Side-chain replacements in a minibinder for an EthD family reductase

A methionine on a helix of the target, an EthD family reductase, sat in a hydrophobic patch beside a strand available for backbone pairing. A 67-residue minibinder was modelled across both features.

Target sequence: MKKLLVLYPRPVDEDGFLTYYREVHLPKALELPGLLSASYSVTNDEGAPFFVYFEAAFRNGPALERAMSSDVGIFLAGDIGNFSPKGAVTVVSDTDILKPLVVTPERLSAGDDNEL

Starting binder: DEERRYFRMLFRLLQRLNERARRRGSKKRYVLVFQGREDGKPVFALKSNETGFLTREEIYRLAREFQ

Backbone model:
């Protein structure tokens, strides 16, 4: 399994970042072809090396490459400047699962990829 | 367009460079950095943990090594 990690430095305007990120960027990220899972973390610790830690999982390297080469992937890459003027760092990693995610079933009925 | 093709090439190169480094037992690693915008267009770069940012010429030379 391959993961795409996108690491965002702390912006001057944290609320502006999160508003655009949650309302515009992340709903589009859910449209990535071959996306198996995605999550993000917001740190409150100003000593942390990054403000937001995004991760997305794909079956393998070719699946990740197809996702990032798609119109959706290219849009997302170009969209970063709209909320993160300090930029972002993108890392591709191999992932070994130590403990499978256990998910509460009630969210499955939503059926809408716009929910985060 | 040209920026989209460049991003696709960079992302492909990123994966291949790190894969090759791992296979060779090298400690060299690469990341893709969004550096901001220039004339309204996104600027992307590759950064190595050993040598810093790659030049555009180095990127094209390395891309030719993989195809």
């Amino acid at each position: 399994m391959k993961k795409l990690l996108v690491l965002y430095p702390r912006p001057v305007d944290e609320d502006g970042f999160l508003t655009y990120y949650r309302e515009v960027h992340l709903p589009k990220a859910l449209e990535l072809p071959g996306l198996l899972s995605a999550s993000y973390s917001v740190t409150n610790d100003e000593g942390a090396p990054f403000f937001v830690y995004f991760e997305a999982a794909f079956r393998n390297g070719p699946a990740l490459e197809r996702a990032m080469s798609s119109d959706v992937g290219i849009f997302l890459a170009g969209d970063i400047g709209n909320f993160s003027p300090k930029g972002a760092v993108t890392v591709v990693s191999d992932t070994d699962i130590l403990k499978p995610l256990v998910v509460t079933p009630e969210r499955l009925s939503a059926g809408d990829d716009n929910e985060l | 367009d040209e920026e989209r093709r460049y991003f696709r090439m960079l992302f492909r190169l990123l994966q291949r460079l790190n894969e090759r480094a791992r296979r060779r037992g090298s400690k060299k690693r690469y990341v893709l950095v969004f550096q901001g915008r220039e004339d309204g267009k996104p600027v992307f770069a590759l950064k190595s943990n050993e040598t810093g940012f790659l030049t555009r010429e180095e990127i094209y030379r390395l891309a030719r090594e993989f195809q």

The binder's first helix lay over target M68, while its first strand paired with target A88 and T90. All structures and interface effects here were computed, not measured. Each variant was built on and compared with the current lead, initially the starting binder.

1. Consider E19D/P42Y. Predicted affinity fell far below that of the current lead. Binder E19, in the first helix, had no steady target contact, while P42, in the second strand, rested on target G78. A tyrosine may have been too bulky there, but the variant could not be placed reliably, and neither replacement was tested alone.

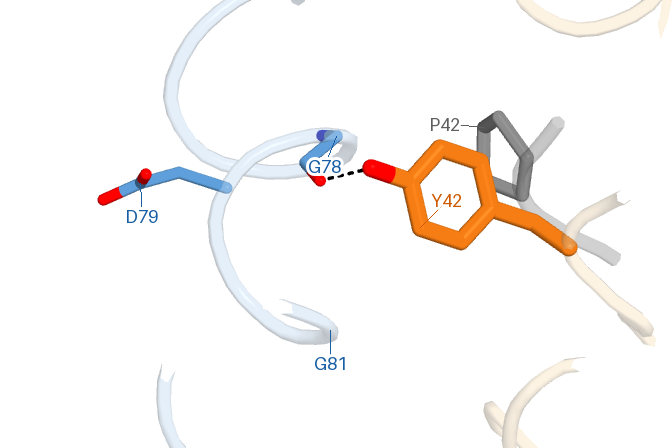
P42Y near target G78, D79 and G81, with the old side chain gray, the new one orange and target residues blue. Only one of the repeated predictions is pictured each time, with dashes for its possible hydrogen bonds; the discussion ignores those that don't recur across predictions.

2. The V31T/R37K variant was predicted to perform worse than the current lead. In the binder's first strand, V31 had touched target V89 and V91, and R37 had hydrogen-bonded to target N82 and the G78 backbone. No dependable pose emerged. Either threonine's polarity or lysine's more limited hydrogen bonding could have been responsible.

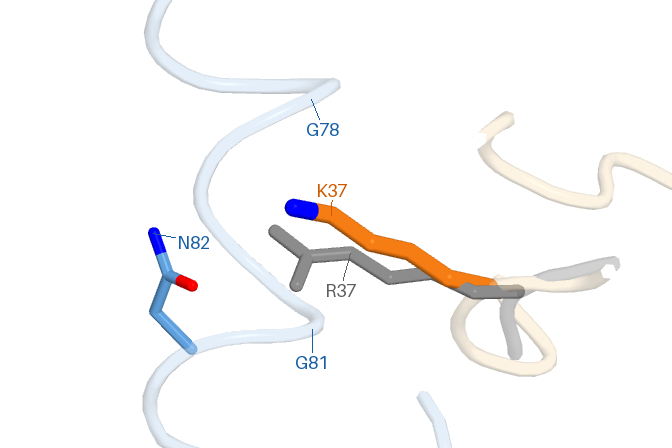
R37K, laid onto the earlier pose, beside target G78, G81 and N82.

3. For this binder, R8N/F11E greatly hindered predicted binding. On the binder's helix, R8 had met target S69 and I74, and F11 had nestled among target L4, L64, M68 and V92. Burying a carboxylate in that patch was probably costly, although the variant's placement was uncertain and R8N may have contributed.

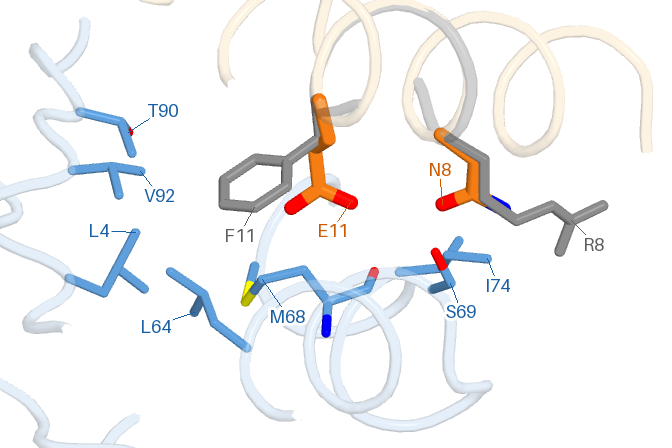
R8N/F11E, laid onto the earlier pose, with target L4, L64, M68, S69, I74 and V92.

4. The verdict on V31D was sharply reduced binding in the prediction. Binder V31 had lain against target V89 and V91, and with aspartate no clear binding arrangement remained. Aspartate is charged and a poor strand former, so it likely suited neither those nonpolar neighbours nor the strand pairing.

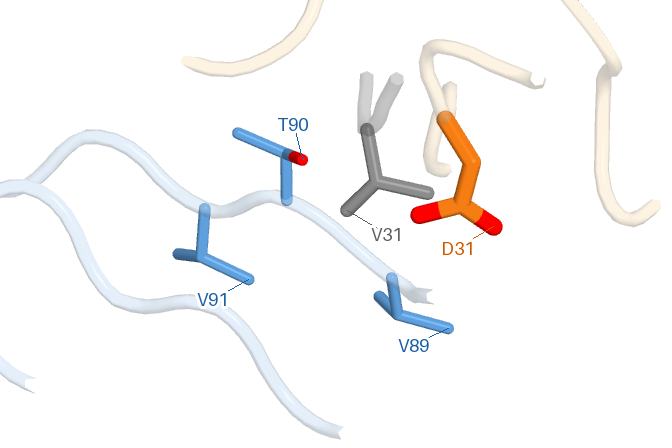
V31D beside target V89, T90 and V91.

5. With R4E/F11R, the modelled complex weakened greatly and had no reliable geometry. Binder R4 had leaned on target I74, and F11 had filled the patch around target M68. Both charges tried at position 11 accompanied large losses, suggesting a need for a nonpolar side chain, though each came with a second replacement.

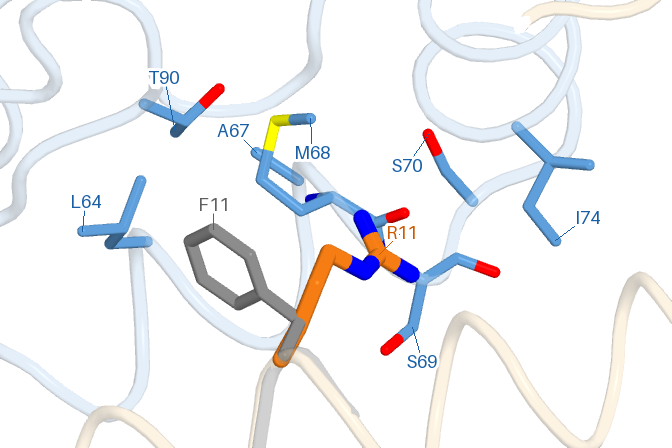
F11R, laid onto the earlier pose, near target L64, M68, I74 and T90.

6. Next came R4D, which lowered predicted affinity. The binder's long arginine had reached target I74 from near the start of the helix. Aspartate's contacts could not be established, but it may have been too short to do the same, or been repelled by nearby target D71.

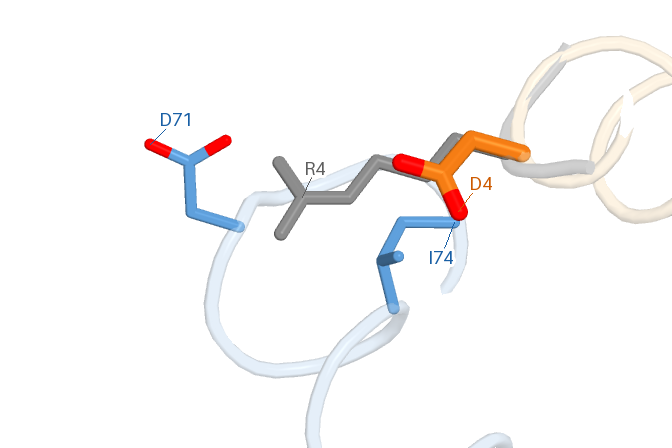
R4D with target D71 and I74.

7. The F11Y variant was computed to perform far worse than the current lead, with no trustworthy pose. It added only a hydroxyl to the binder ring surrounded by target L4, L64, M68 and V92. That pocket probably lacked either the room or a hydrogen-bond partner for it.

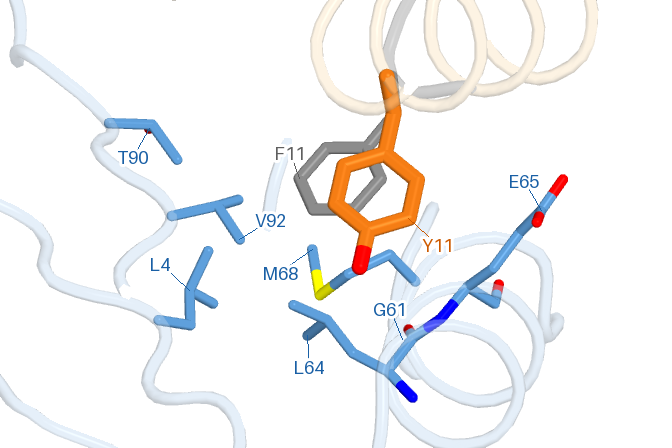
F11Y, laid onto the earlier pose, among target L4, L64, M68 and V92.

8. In the binder's helix, R8Y severely hindered predicted binding. Arginine had lain along target S69 and I74, where a rigid ring may have fitted less easily than a flexible chain. The variant's position was too uncertain to check this.

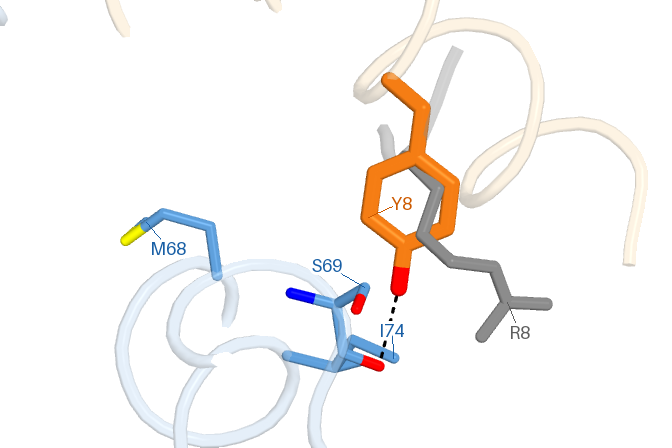
R8Y near target M68, S69 and I74.

9. The verdict on R8G was reduced predicted binding, again without a well-defined complex. Glycine removed the side chain that had met target S69 and I74, and it may also have loosened the binder's helix. The starting design remained the current lead.

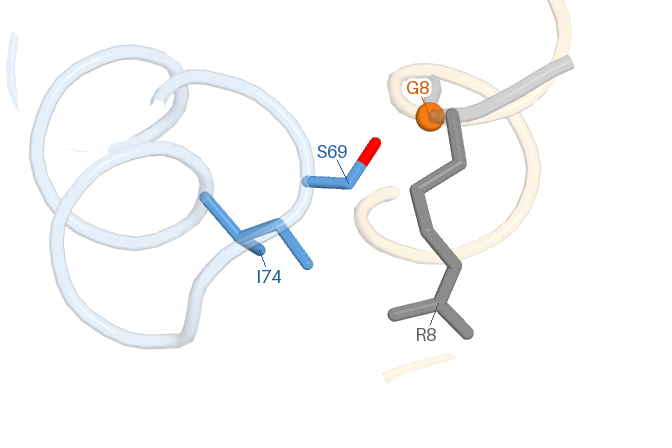
R8G beside target S69 and I74.

10. Owing to F34Y, the modelled complex strengthened greatly. In the binder's first strand, tyrosine kept phenylalanine's contacts with target I80, G81 and G87 and its backbone pairing with target A88. It added a hydrogen bond to the target G81 backbone, plausibly anchoring the ring through its hydroxyl. Elsewhere, binder F7 reached target I74, and binder Q15 hydrogen-bonded to the target G61 backbone. F34Y was carried forward.

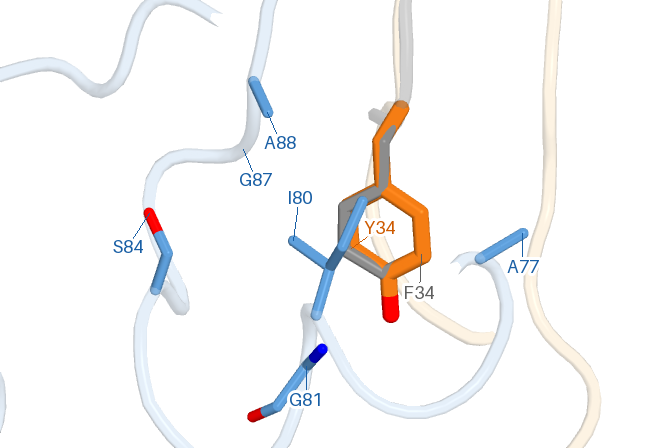
F34Y among target I80, G81, S84, G87 and A88.

11. Consider R4K/Q15F. Predicted affinity dropped far below that of the current lead. Binder K4 still touched target I74 but lacked the salt bridge to target D71 that R4 made in this lead. Binder F15 stayed against target G61 but lost glutamine's hydrogen bond there and its contact with target V92. Binder L14 settled onto V92, while binder L32 lost its packing against target T90. The missing polar bonds may explain the drop, though the two replacements were not separated.

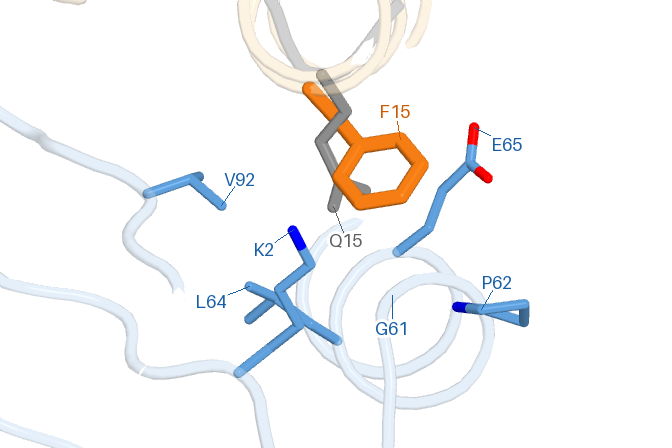
Q15F near target G61, L64, E65 and V92.

12. The R8G variant, now carrying F34Y, was predicted to perform far worse than the current lead. Binder R8 had touched target S69 and hydrogen-bonded to its backbone, and without it no convincing pose was found. The improved strand contact apparently could not compensate for this loss on the helix.

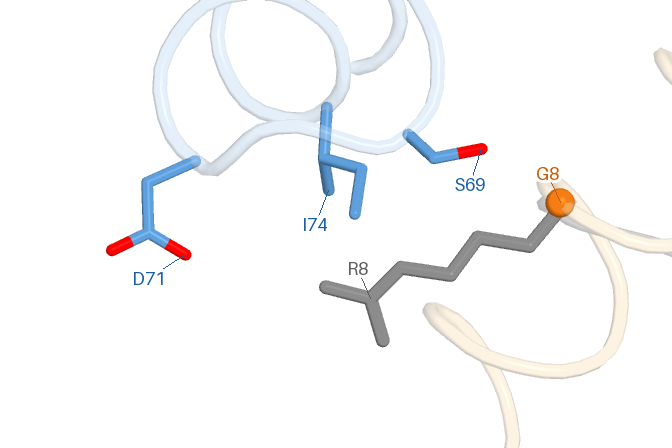
R8G with target S69, D71 and I74.

13. For this binder, F11L/F44R strongly hindered predicted binding and left the docking unresolved. Binder F11 had occupied the pocket by target M68, and F44, in the second strand, had covered target A77. Leucine may have underfilled the pocket, arginine may have suited the alanine poorly, or both.

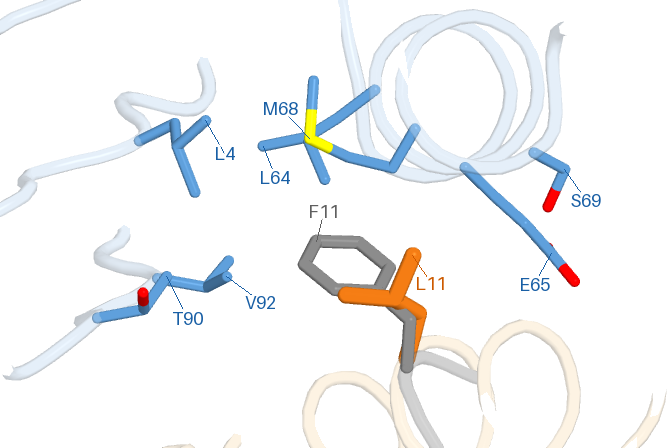
F11L among target L4, L64, E65, M68 and V92.

14. The verdict on L32Y was much weaker predicted binding. Binder L32 had both paired with the target T90 backbone and rested against that residue. The variant gave no dependable contacts, but a bulky ring could have crowded the junction between the strands.

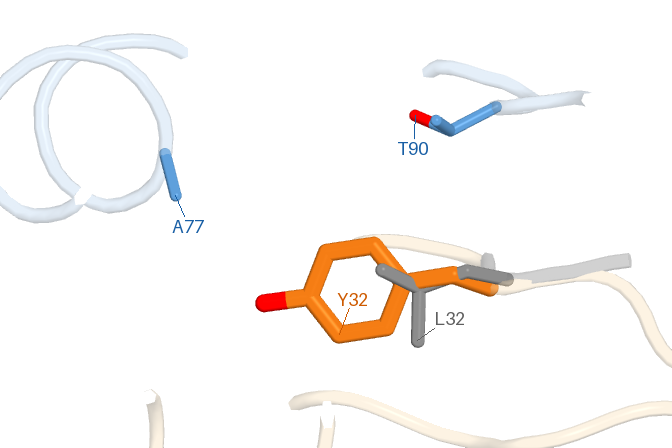
L32Y beside target A77 and T90.

15. With R4K/L32M, the modelled complex strengthened, and both replacements joined the current lead. Binder K4 kept target I74 but lost the salt bridge to target D71, and binder M32 kept only the backbone bond to target T90. Meanwhile, binder R8 gained contact with target I74, and binder Y34 settled against target A88. A small adjustment in fit may have outweighed the losses, but neither replacement could be credited alone.

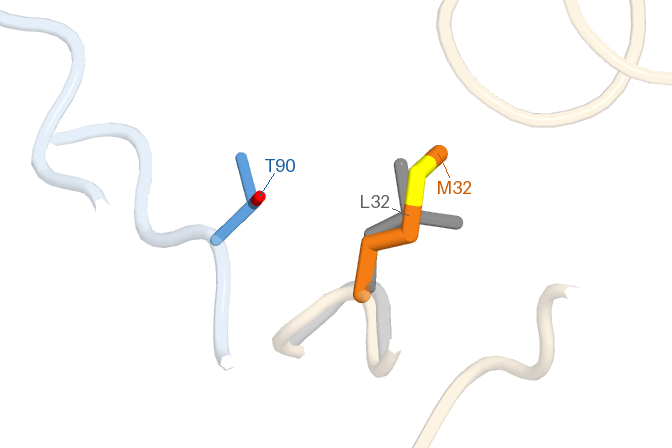
L32M next to target T90.

16. Take F44L. Predicted affinity fell steeply, and the binder could no longer be placed with confidence. Binder F44 had covered target A77. Because leucine is also hydrophobic, the result suggested that the ring's reach or shape mattered against so small a partner.

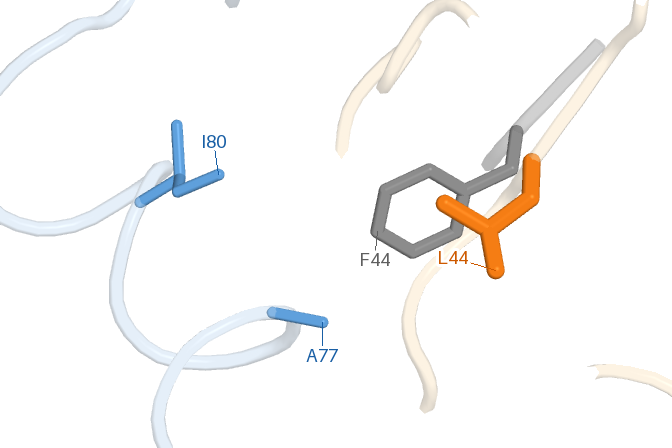
F44L with target A77 and I80.

17. The P42N variant was predicted to perform better than the current lead and was carried forward. In the binder's second strand, asparagine preserved proline's contact with target G78 and added a hydrogen bond to its backbone. Glycine leaves its backbone accessible, which may suit a compact donor better than the large tyrosine tried earlier.

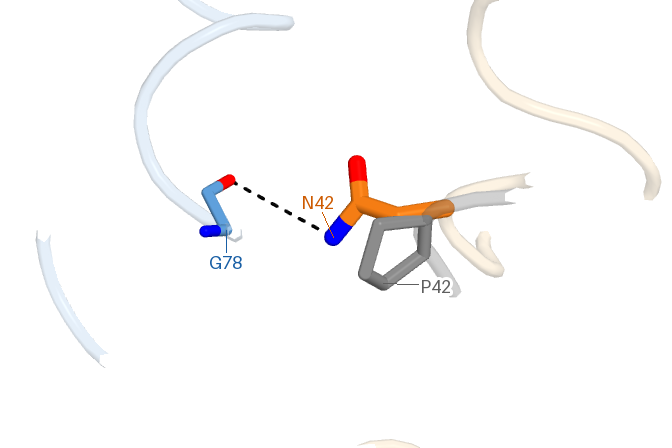
P42N against target G78.

18. In the binder's helix, L14V/Q15T greatly hindered predicted binding. Binder L14 had only grazed target V92, while Q15 had hydrogen-bonded to the target G61 backbone. Neither new residue held a steady contact. Binder M32 gained packing against target T90, but binder R16 lost its salt bridge to target E65, and binder Y34 its packing against target A88. Shorter, beta-branched side chains may have cost both reach and helix stability.

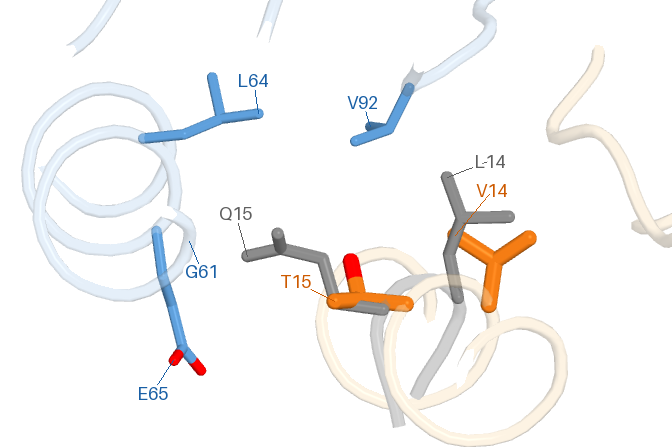
L14V/Q15T near target G61, L64, E65 and V92.

The best design overall was variant 17, which carried R4K/L32M/F34Y/P42N and was predicted to bind far better than the start.

Final binder: DEEKRYFRMLFRLLQRLNERARRRGSKKRYVMVYQGREDGKNVFALKSNETGFLTREEIYRLAREFQ

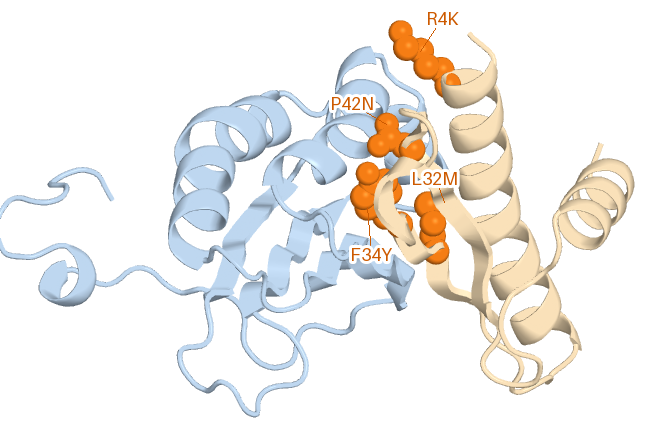
The whole final complex, with the target pale blue, the binder pale orange and side chains that differ from the start as orange spheres.

The predictions favored a nonpolar core on the binder: phenylalanine at 11 in the pocket by target M68, valine at 31 against target V89 and V91, and phenylalanine at 44 over target A77. Binder positions 32 and 34 supplied the strand pairing, with a flexible nonpolar side chain preferred to tyrosine at 32.

Around that core, they favored side chains able to hydrogen-bond to the target's backbone. Binder Y34 with target G81 and binder N42 with target G78 had the clearest support, and binder R8, Q15 and R37 made similar bonds. A long, positive side chain suited binder position 4, beside target I74.

The replacements to avoid, on these predictions, were aspartate at binder positions 4 or 31, glycine or tyrosine at 8, tyrosine at 11 or 32, and leucine at 44. Charges at 11 and replacements of Q15 also fared badly, though they were tested only in pairs.